The target was a PAS domain-containing protein from Alphaproteobacteria.

Target sequence: MTHLDPTSFTCEKQRELYAYWLKVRGESSMPSRKDINPMDIPHLLSSIWMADVLHGDPVGFKARLFGTDLVRAFQLEATDRRLDEFSFTGGIIKRMTALVETRQPYFWKGPFPFETDDFKSYSTVSLPLSNDDKVVNIIICSVHFYS

Starting nanobody, numbered sequentially along the chain: AVQLQASGGGFVQPGGSLRLSCAASGFTFRIFDMGWFRQAPGKEREFVSAINSNGGSTYYADSVKGRFTISRDNSKNTVYLQMNSLRAEDTATYYCARRPPGPASKYGTGVGVDVWGQGTQVTVSS

Co-folded model of the target and the binder:
Amino acid sequence: MTHLDPTSFTCEKQRELYAYWLKVRGESSMPSRKDINPMDIPHLLSSIWMADVLHGDPVGFKARLFGTDLVRAFQLEATDRRLDEFSFTGGIIKRMTALVETRQPYFWKGPFPFETDDFKSYSTVSLPLSNDDKVVNIIICSVHFYS
Amino acid sequence: AVQLQASGGGFVQPGGSLRLSCAASGFTFRIFDMGWFRQAPGKEREFVSAINSNGGSTYYADSVKGRFTISRDNSKNTVYLQMNSLRAEDTATYYCARRPPGPASKYGTGVGVDVWGQGTQVTVSS
Repeated sequence: MTHLDPTSFTCEKQRELYAYWLKVRGESSMPSRKDINPMDIPHLLSSIWMADVLHGDPVGFKARLFGTDLVRAFQLEATDRRLDEFSFTGGIIKRMTALVETRQPYFWKGPFPFETDDFKSYSTVSLPLSNDDKVVNIIICSVHFYS
Repeated sequence: AVQLQASGGGFVQPGGSLRLSCAASGFTFRIFDMGWFRQAPGKEREFVSAINSNGGSTYYADSVKGRFTISRDNSKNTVYLQMNSLRAEDTATYYCARRPPGPASKYGTGVGVDVWGQGTQVTVSS
């Protein structure tokens, strides 16, 4: 079971989501969607997005929830859209595909793909969910935009 | 801002008791495991005690078992350390610590602590 180092995350909301994911998975390797209760983490929701895993060859991803901080930063609403509809998501899809294959969470940071005055970088903590503790069916992510 | 504010330290004679408190703010307290560490002058910081996020499991360094009791009140965002039968070797600065939930076997290493509080001084002297 992989352990992330939360001191390497770029913001506290990422640390809180990771700790919450650890708490609600209990002795399983991954929690289910039912284990995630938005009322436990209401202050995190604006920075969170979730993707449904569309199992197939190749695996695909569809945004299920797209928090308002992300809408504002990307200037788009991705809810109910496939990630492969967007030109900037190649790296995101590659990392999420690896998460599905390994069932391991990841932390990543890098340049923001668009020109803006507000920030130049973003980071993500991406955490798998599963209904059977074997197959990843949802990925929950906390995103931080920063300079 | 995440803060851990430890209090309740002081001067006490050997055999005496103190109760330390650590008030937490700026995060969802009930999600995290909490602990106490201490550091005497010239020594490395060492594990004292830990308590899991819901309070159901507690852990102690061998040097304090039977004398110290950790507890938490999630409604008050506070963790406590009741220290009884104090000895001169308990003299140290005591630090409250936050960590993500994890297996108890990892508590004694200090690995995984992501927030340290400011310390409170405990001095045991005759």

All structures and changes in binding were computed predictions, not laboratory measurements.

Against the starting sequence, tyrosine in place of Asp114 was predicted to make the nanobody a far poorer binder. This CDR3 aspartate had only grazed the target's Pro6, Thr7 and Arg15, yet the variant could not be placed reliably on the target. The ring may have been too bulky, or a negative charge near Arg15 may have mattered.

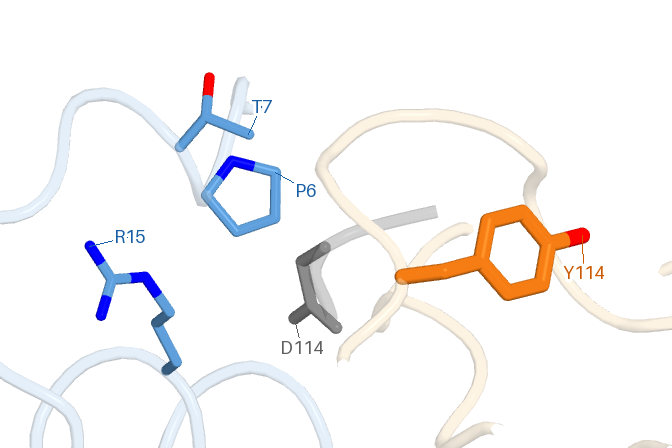
Tyrosine (orange) in place of Asp114 (gray), with the target's Pro6, Thr7 and Arg15 in blue. Each close-up shows one of several predicted models, with close polar atoms joined by dashes; the text counts only contacts that most of the models share.

Bearing isoleucine in place of Asn54, in CDR2, the binder was predicted to bind much less strongly. Both side chains made only marginal contact with the target's Lys23, so the contacts did not explain the loss. A hydrophobic group may have been a poor neighbour for the charged lysine.

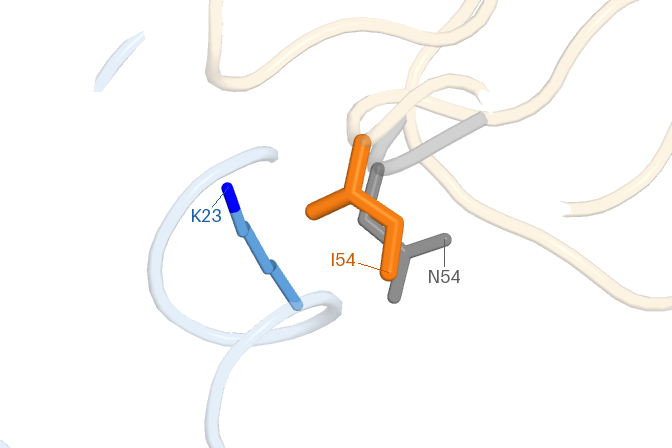
Isoleucine in place of Asn54, beside the target's Lys23.

The next step put tyrosine in place of Phe27, serine in place of Thr28 and valine in place of Ile31, and predicted binding fell sharply. Of these CDR1 residues, Thr28 had hydrogen-bonded to the target's Glu16 and His43, Ile31 had rested against Ala19 and Tyr20, and Phe27 had skirted Glu12 and Glu16. No dependable complex emerged. Trimming two side chains may have loosened the fit, but no single substitution could be blamed.

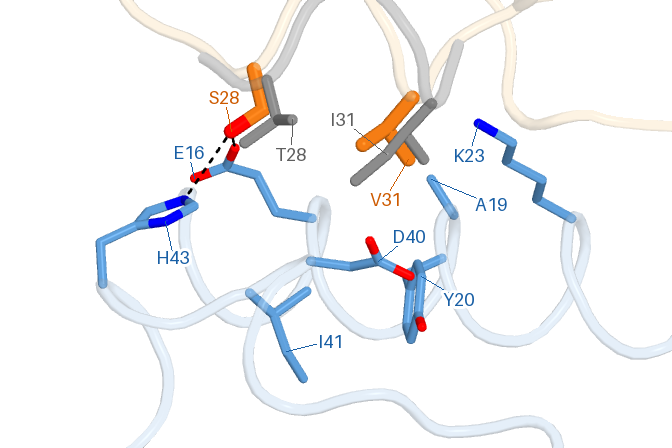
Valine in place of Ile31 and serine in place of Thr28, with target residues including Glu16, Ala19, Tyr20 and His43.

With aspartate in place of Ser53, the modelled association deteriorated greatly. This CDR2 position exchanged a hydrogen bond to the target's Lys23 for a salt bridge, and the binder's Asp114 settled against the target's Pro6. These apparent gains did not account for the result. Stripping water from a carboxylate may have cost more than the ion pair returned.

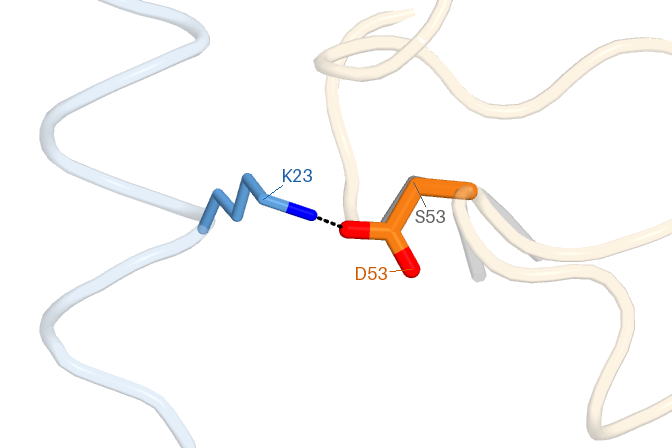
Aspartate in place of Ser53, beside the target's Lys23.

Against the parent sequence, still the starting design, aspartate in place of Asn52 was predicted to leave binding about the same. Neither residue at this CDR2 position touched the target consistently. The neighbouring Asn54 gained a hydrogen bond to the target's Lys23 without evident benefit, and the parent sequence stayed as it was.

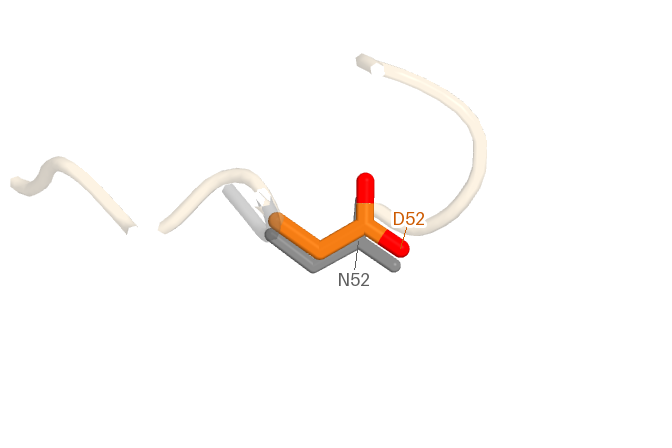
Aspartate in place of Asn52, with no target residue close enough to draw.

Carrying aspartate in place of Arg98, the nanobody was expected to bind far more weakly. The arginine, at the base of CDR3, had formed a salt bridge with the target's Glu12, and without it no reliable binding mode was found. Reversing the charge probably replaced an attraction with repulsion between two carboxylates.

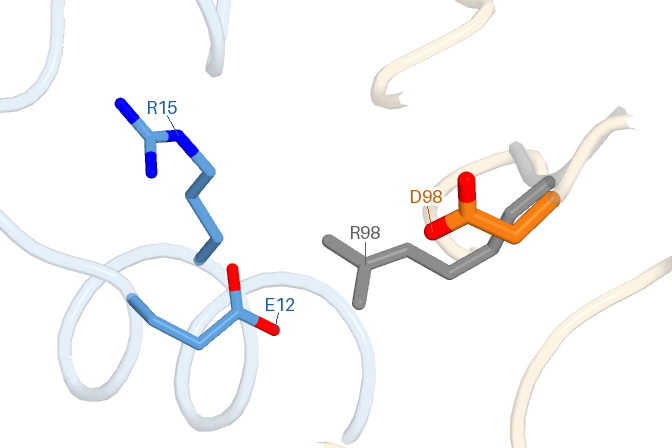
Aspartate in place of Arg98, laid onto the earlier design's pose, with the target's Glu12 and Arg15.

Predicted binding with glycine in place of Pro100 was greatly reduced. This CDR3 proline had lain against the target's Pro6 and Ala19, whereas the variant's position on the target was uncertain. Glycine has no side chain and frees the backbone, so the substitution may have both removed nonpolar contact and slackened the loop.

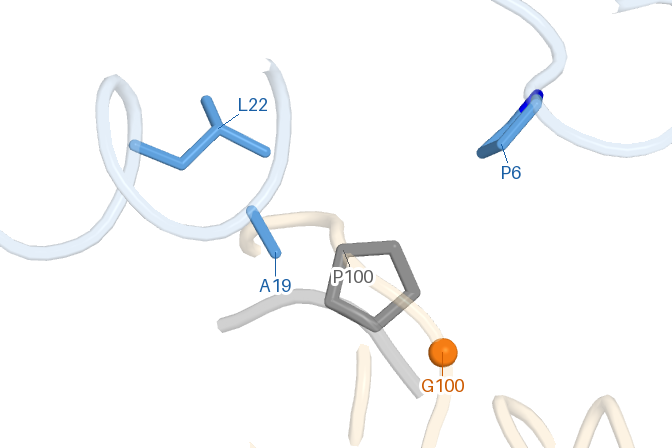
Glycine in place of Pro100, with the target's Pro6, Ala19 and Leu22.

With leucine in place of Ile31, aspartate in place of Asn52 and serine in place of Gly110, the modelled association improved. Leu31 lay against the target's Glu16 and Tyr20, whereas isoleucine had met Ala19 and Tyr20. Position 52 and CDR3 position 110 made no lasting contact before or after. The binder's Asn54 gained a hydrogen bond to the target's Lys23, while Arg30 lost its salt bridge to the target's Asp40 and Pro100 lost contact with the target's Ala19. Asp52 alone had been neutral, which suggested a role for the other substitutions or the combination. All three entered the parent sequence.

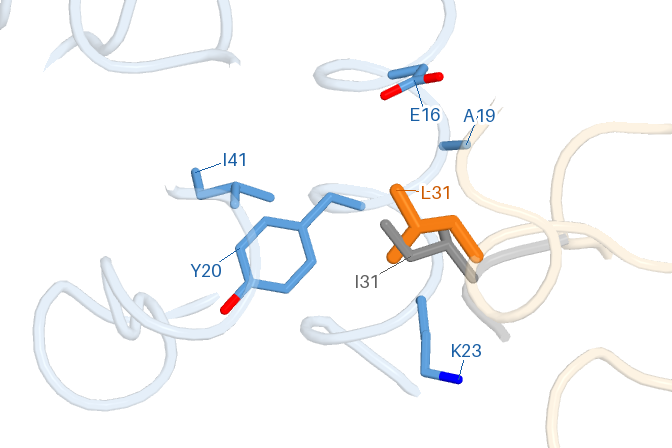
Leucine in place of Ile31, with the target's Glu16, Ala19, Tyr20, Lys23 and Ile41.

Alanine in place of Gly26, lysine in place of Thr28 and lysine in place of Arg98 were together predicted to give a far poorer binder than the parent sequence. Gly26 had only brushed the target's Glu12 and Glu16, but Thr28 had supplied hydrogen bonds to Glu16 and His43, and Arg98 the salt bridge to Glu12. The variant yielded no trustworthy complex. A long lysine was unlikely to reproduce threonine's short-range bonds, and at position 98 it kept the charge but not the shape of arginine, though the three effects could not be separated.

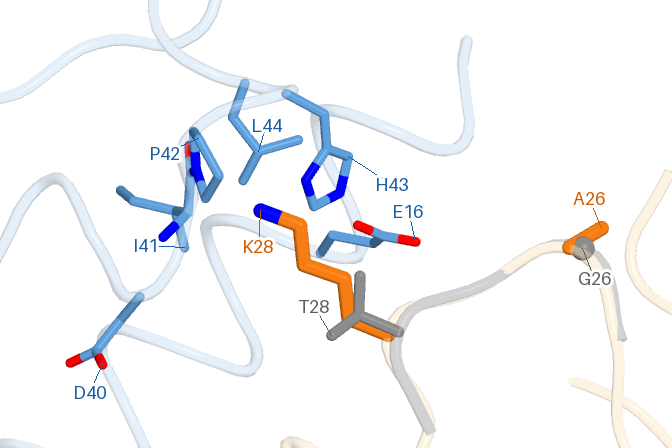
Lysine in place of Thr28 and alanine in place of Gly26, laid onto the earlier design's pose, with target residues including Glu16, Asp40 and His43.

Bearing tryptophan in place of Pro101, the binder was predicted to bind much less strongly. This CDR3 proline had nestled against Ala19, Leu22 and Lys23 on a target helix, and the variant could not be positioned with confidence. The large indole probably did not fit a site that suited a compact ring, and the loop may also have missed proline's rigidity.

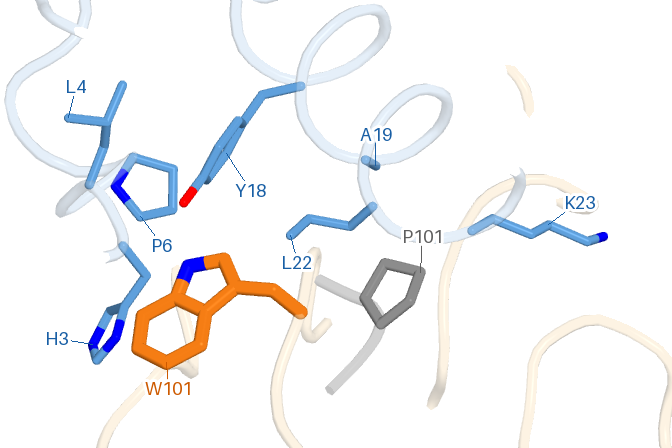
Tryptophan in place of Pro101, with target residues including Tyr18, Ala19, Leu22 and Lys23.

Computed binding with lysine in place of Asp114 dropped steeply. The aspartate's light contacts with the target's Pro6, Thr7 and Arg15 gave way to an ill-defined complex. Lysine and tyrosine had now both fared badly here, consistent with a preference for a short, acidic side chain near Arg15, or with a role for the aspartate in shaping CDR3.

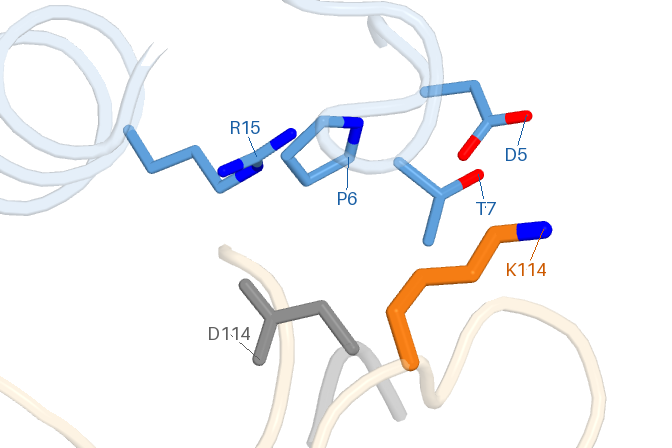
Lysine in place of Asp114, laid onto the earlier design's pose, with the target's Asp5, Pro6, Thr7 and Arg15.

With phenylalanine in place of Leu31, the predicted association improved. Leucine had touched the target's Glu16 and Tyr20; phenylalanine kept Tyr20 and reached Asp40 and Ile41. The binder's Arg30 also traded a hydrogen bond to the backbone of the target's Asp40 for a salt bridge with that residue. The broader aromatic side chain probably filled the space between Tyr20 and Ile41 more fully. Phe31 was carried into the parent sequence.

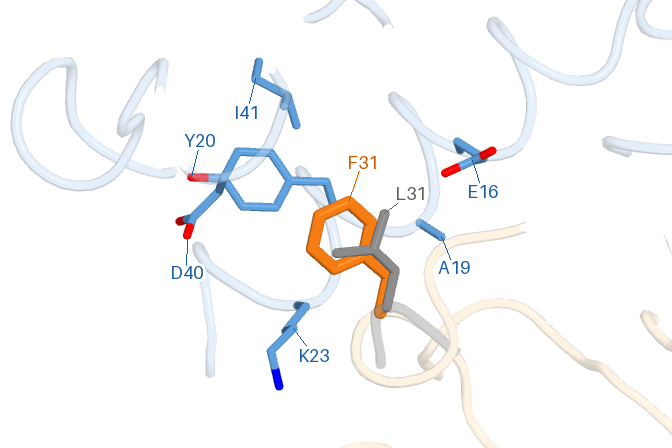
Phenylalanine in place of Leu31, with target residues including Glu16, Tyr20, Asp40 and Ile41.

Against the parent sequence, phenylalanine in place of Pro100 was predicted to make a better binder. Proline had by then rested only on the target's Pro6, whereas phenylalanine met Pro6, Arg15, Tyr18, Ala19 and Leu22. Elsewhere, the binder's Arg30 regained its hydrogen bond to the backbone of the target's Asp40, and Phe31 lost contact with that aspartate. Taken with the glycine result, this suggested a largely hydrophobic hollow that proline had only partly filled. The substitution was kept.

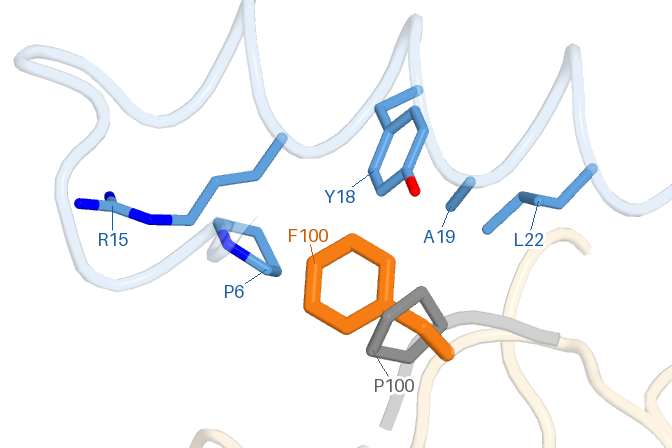
Phenylalanine in place of Pro100, with the target's Pro6, Arg15, Tyr18, Ala19 and Leu22.

Carrying leucine in place of Phe32, the nanobody was expected to bind far less strongly. The CDR1 ring had covered the target's Glu16 and Ala19, but leucine reached only Ala19. The binder's Thr28 also lost its backbone hydrogen bond to Glu16, and renewed contact between Phe31 and the target's Asp40 did not compensate. The flat ring may have helped seat the whole loop against the helix.

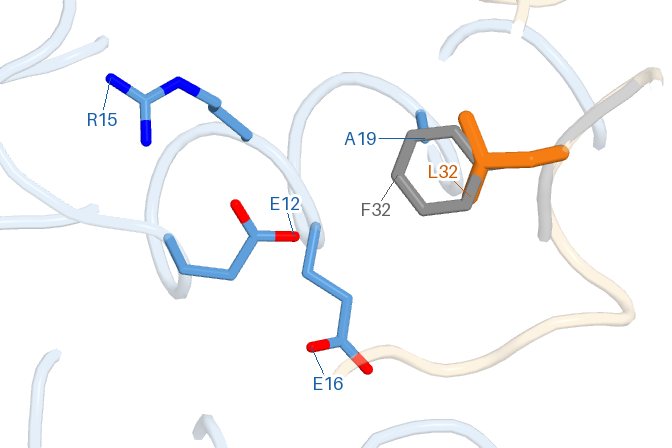
Leucine in place of Phe32, with the target's Glu12, Arg15, Glu16 and Ala19.

Predicted binding with glutamine in place of Ser53 was reduced. Serine had hydrogen-bonded to the target's Lys23, which glutamine merely grazed. The longer side chain may have carried its polar group past the lysine. Since aspartate had also lost ground here, the position appeared to favour something as small as serine.

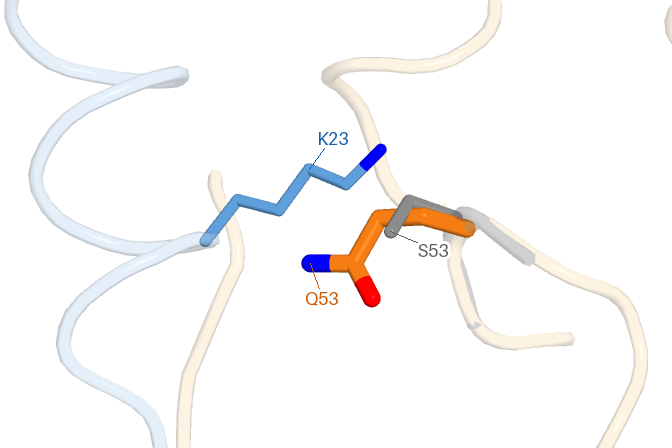
Glutamine in place of Ser53, beside the target's Lys23.

With tyrosine in place of Phe27, the modelled association seemed to hold. Both rings lay at the fringe of the target's Glu12 and Glu16, and the added hydroxyl found no new target partner, so the parent sequence was retained. This hinted that the earlier loss with three CDR1 substitutions owed more to Ser28 or Val31, although the surrounding sequence had since changed.

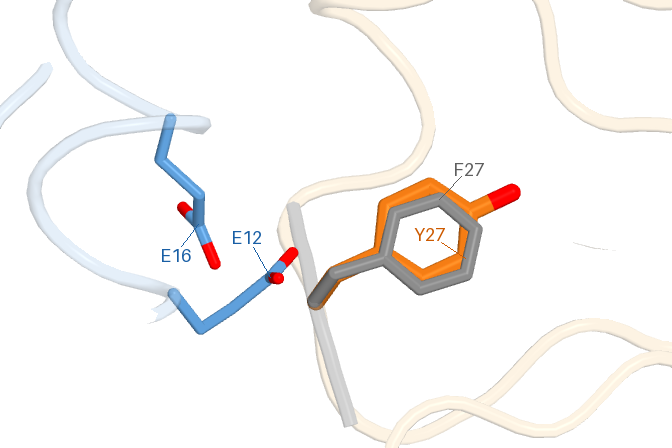
Tyrosine in place of Phe27, with the target's Glu12 and Glu16.

The best design carried Phe31, Asp52, Phe100 and Ser110. It was predicted to bind far better than the starting nanobody, and its interface was modelled with confidence.

Final sequence: AVQLQASGGGFVQPGGSLRLSCAASGFTFRFFDMGWFRQAPGKEREFVSAIDSNGGSTYYADSVKGRFTISRDNSKNTVYLQMNSLRAEDTATYYCARRFPGPASKYGTSVGVDVWGQGTQVTVSS

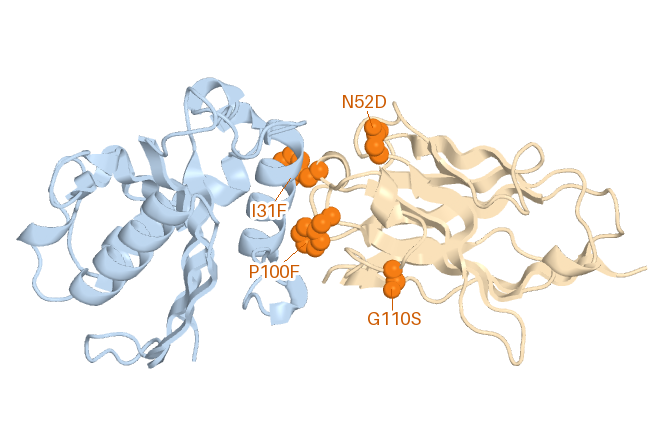
The whole final complex, with the target in pale blue, the binder in pale orange and the side chains that differ from the start as orange spheres.

The predictions favoured a binder that covered the target's helical face from Glu12 to Lys23 with aromatic and compact nonpolar side chains. Phenylalanine suited binder position 100, against the target's Pro6, Arg15, Tyr18, Ala19 and Leu22, and position 31, against Tyr20 and Ile41; each improved predicted binding as a single substitution. The binder's Phe32 over Glu16 and Ala19, and its Pro101 over Ala19, Leu22 and Lys23, completed this core, with framework Val2 touching the target's Glu12 at the edge.

Around the core, the favoured design paired the binder's Arg98 with the target's Glu12, Thr28 with Glu16 and His43, Arg30 with Lys23 and the backbone of Asp40, and the small polar Ser53 and Asn54 with Lys23. Asp114 was worth keeping despite its slight contact, while Asp52 and Ser110 had no demonstrated benefit of their own. The predictions argued against reversing the charge at binder positions 98 or 114, adding bulk at 101 or 114, shrinking the side chain at 32 or 100, enlarging Ser53 even to gain a salt bridge, and making position 54 hydrophobic.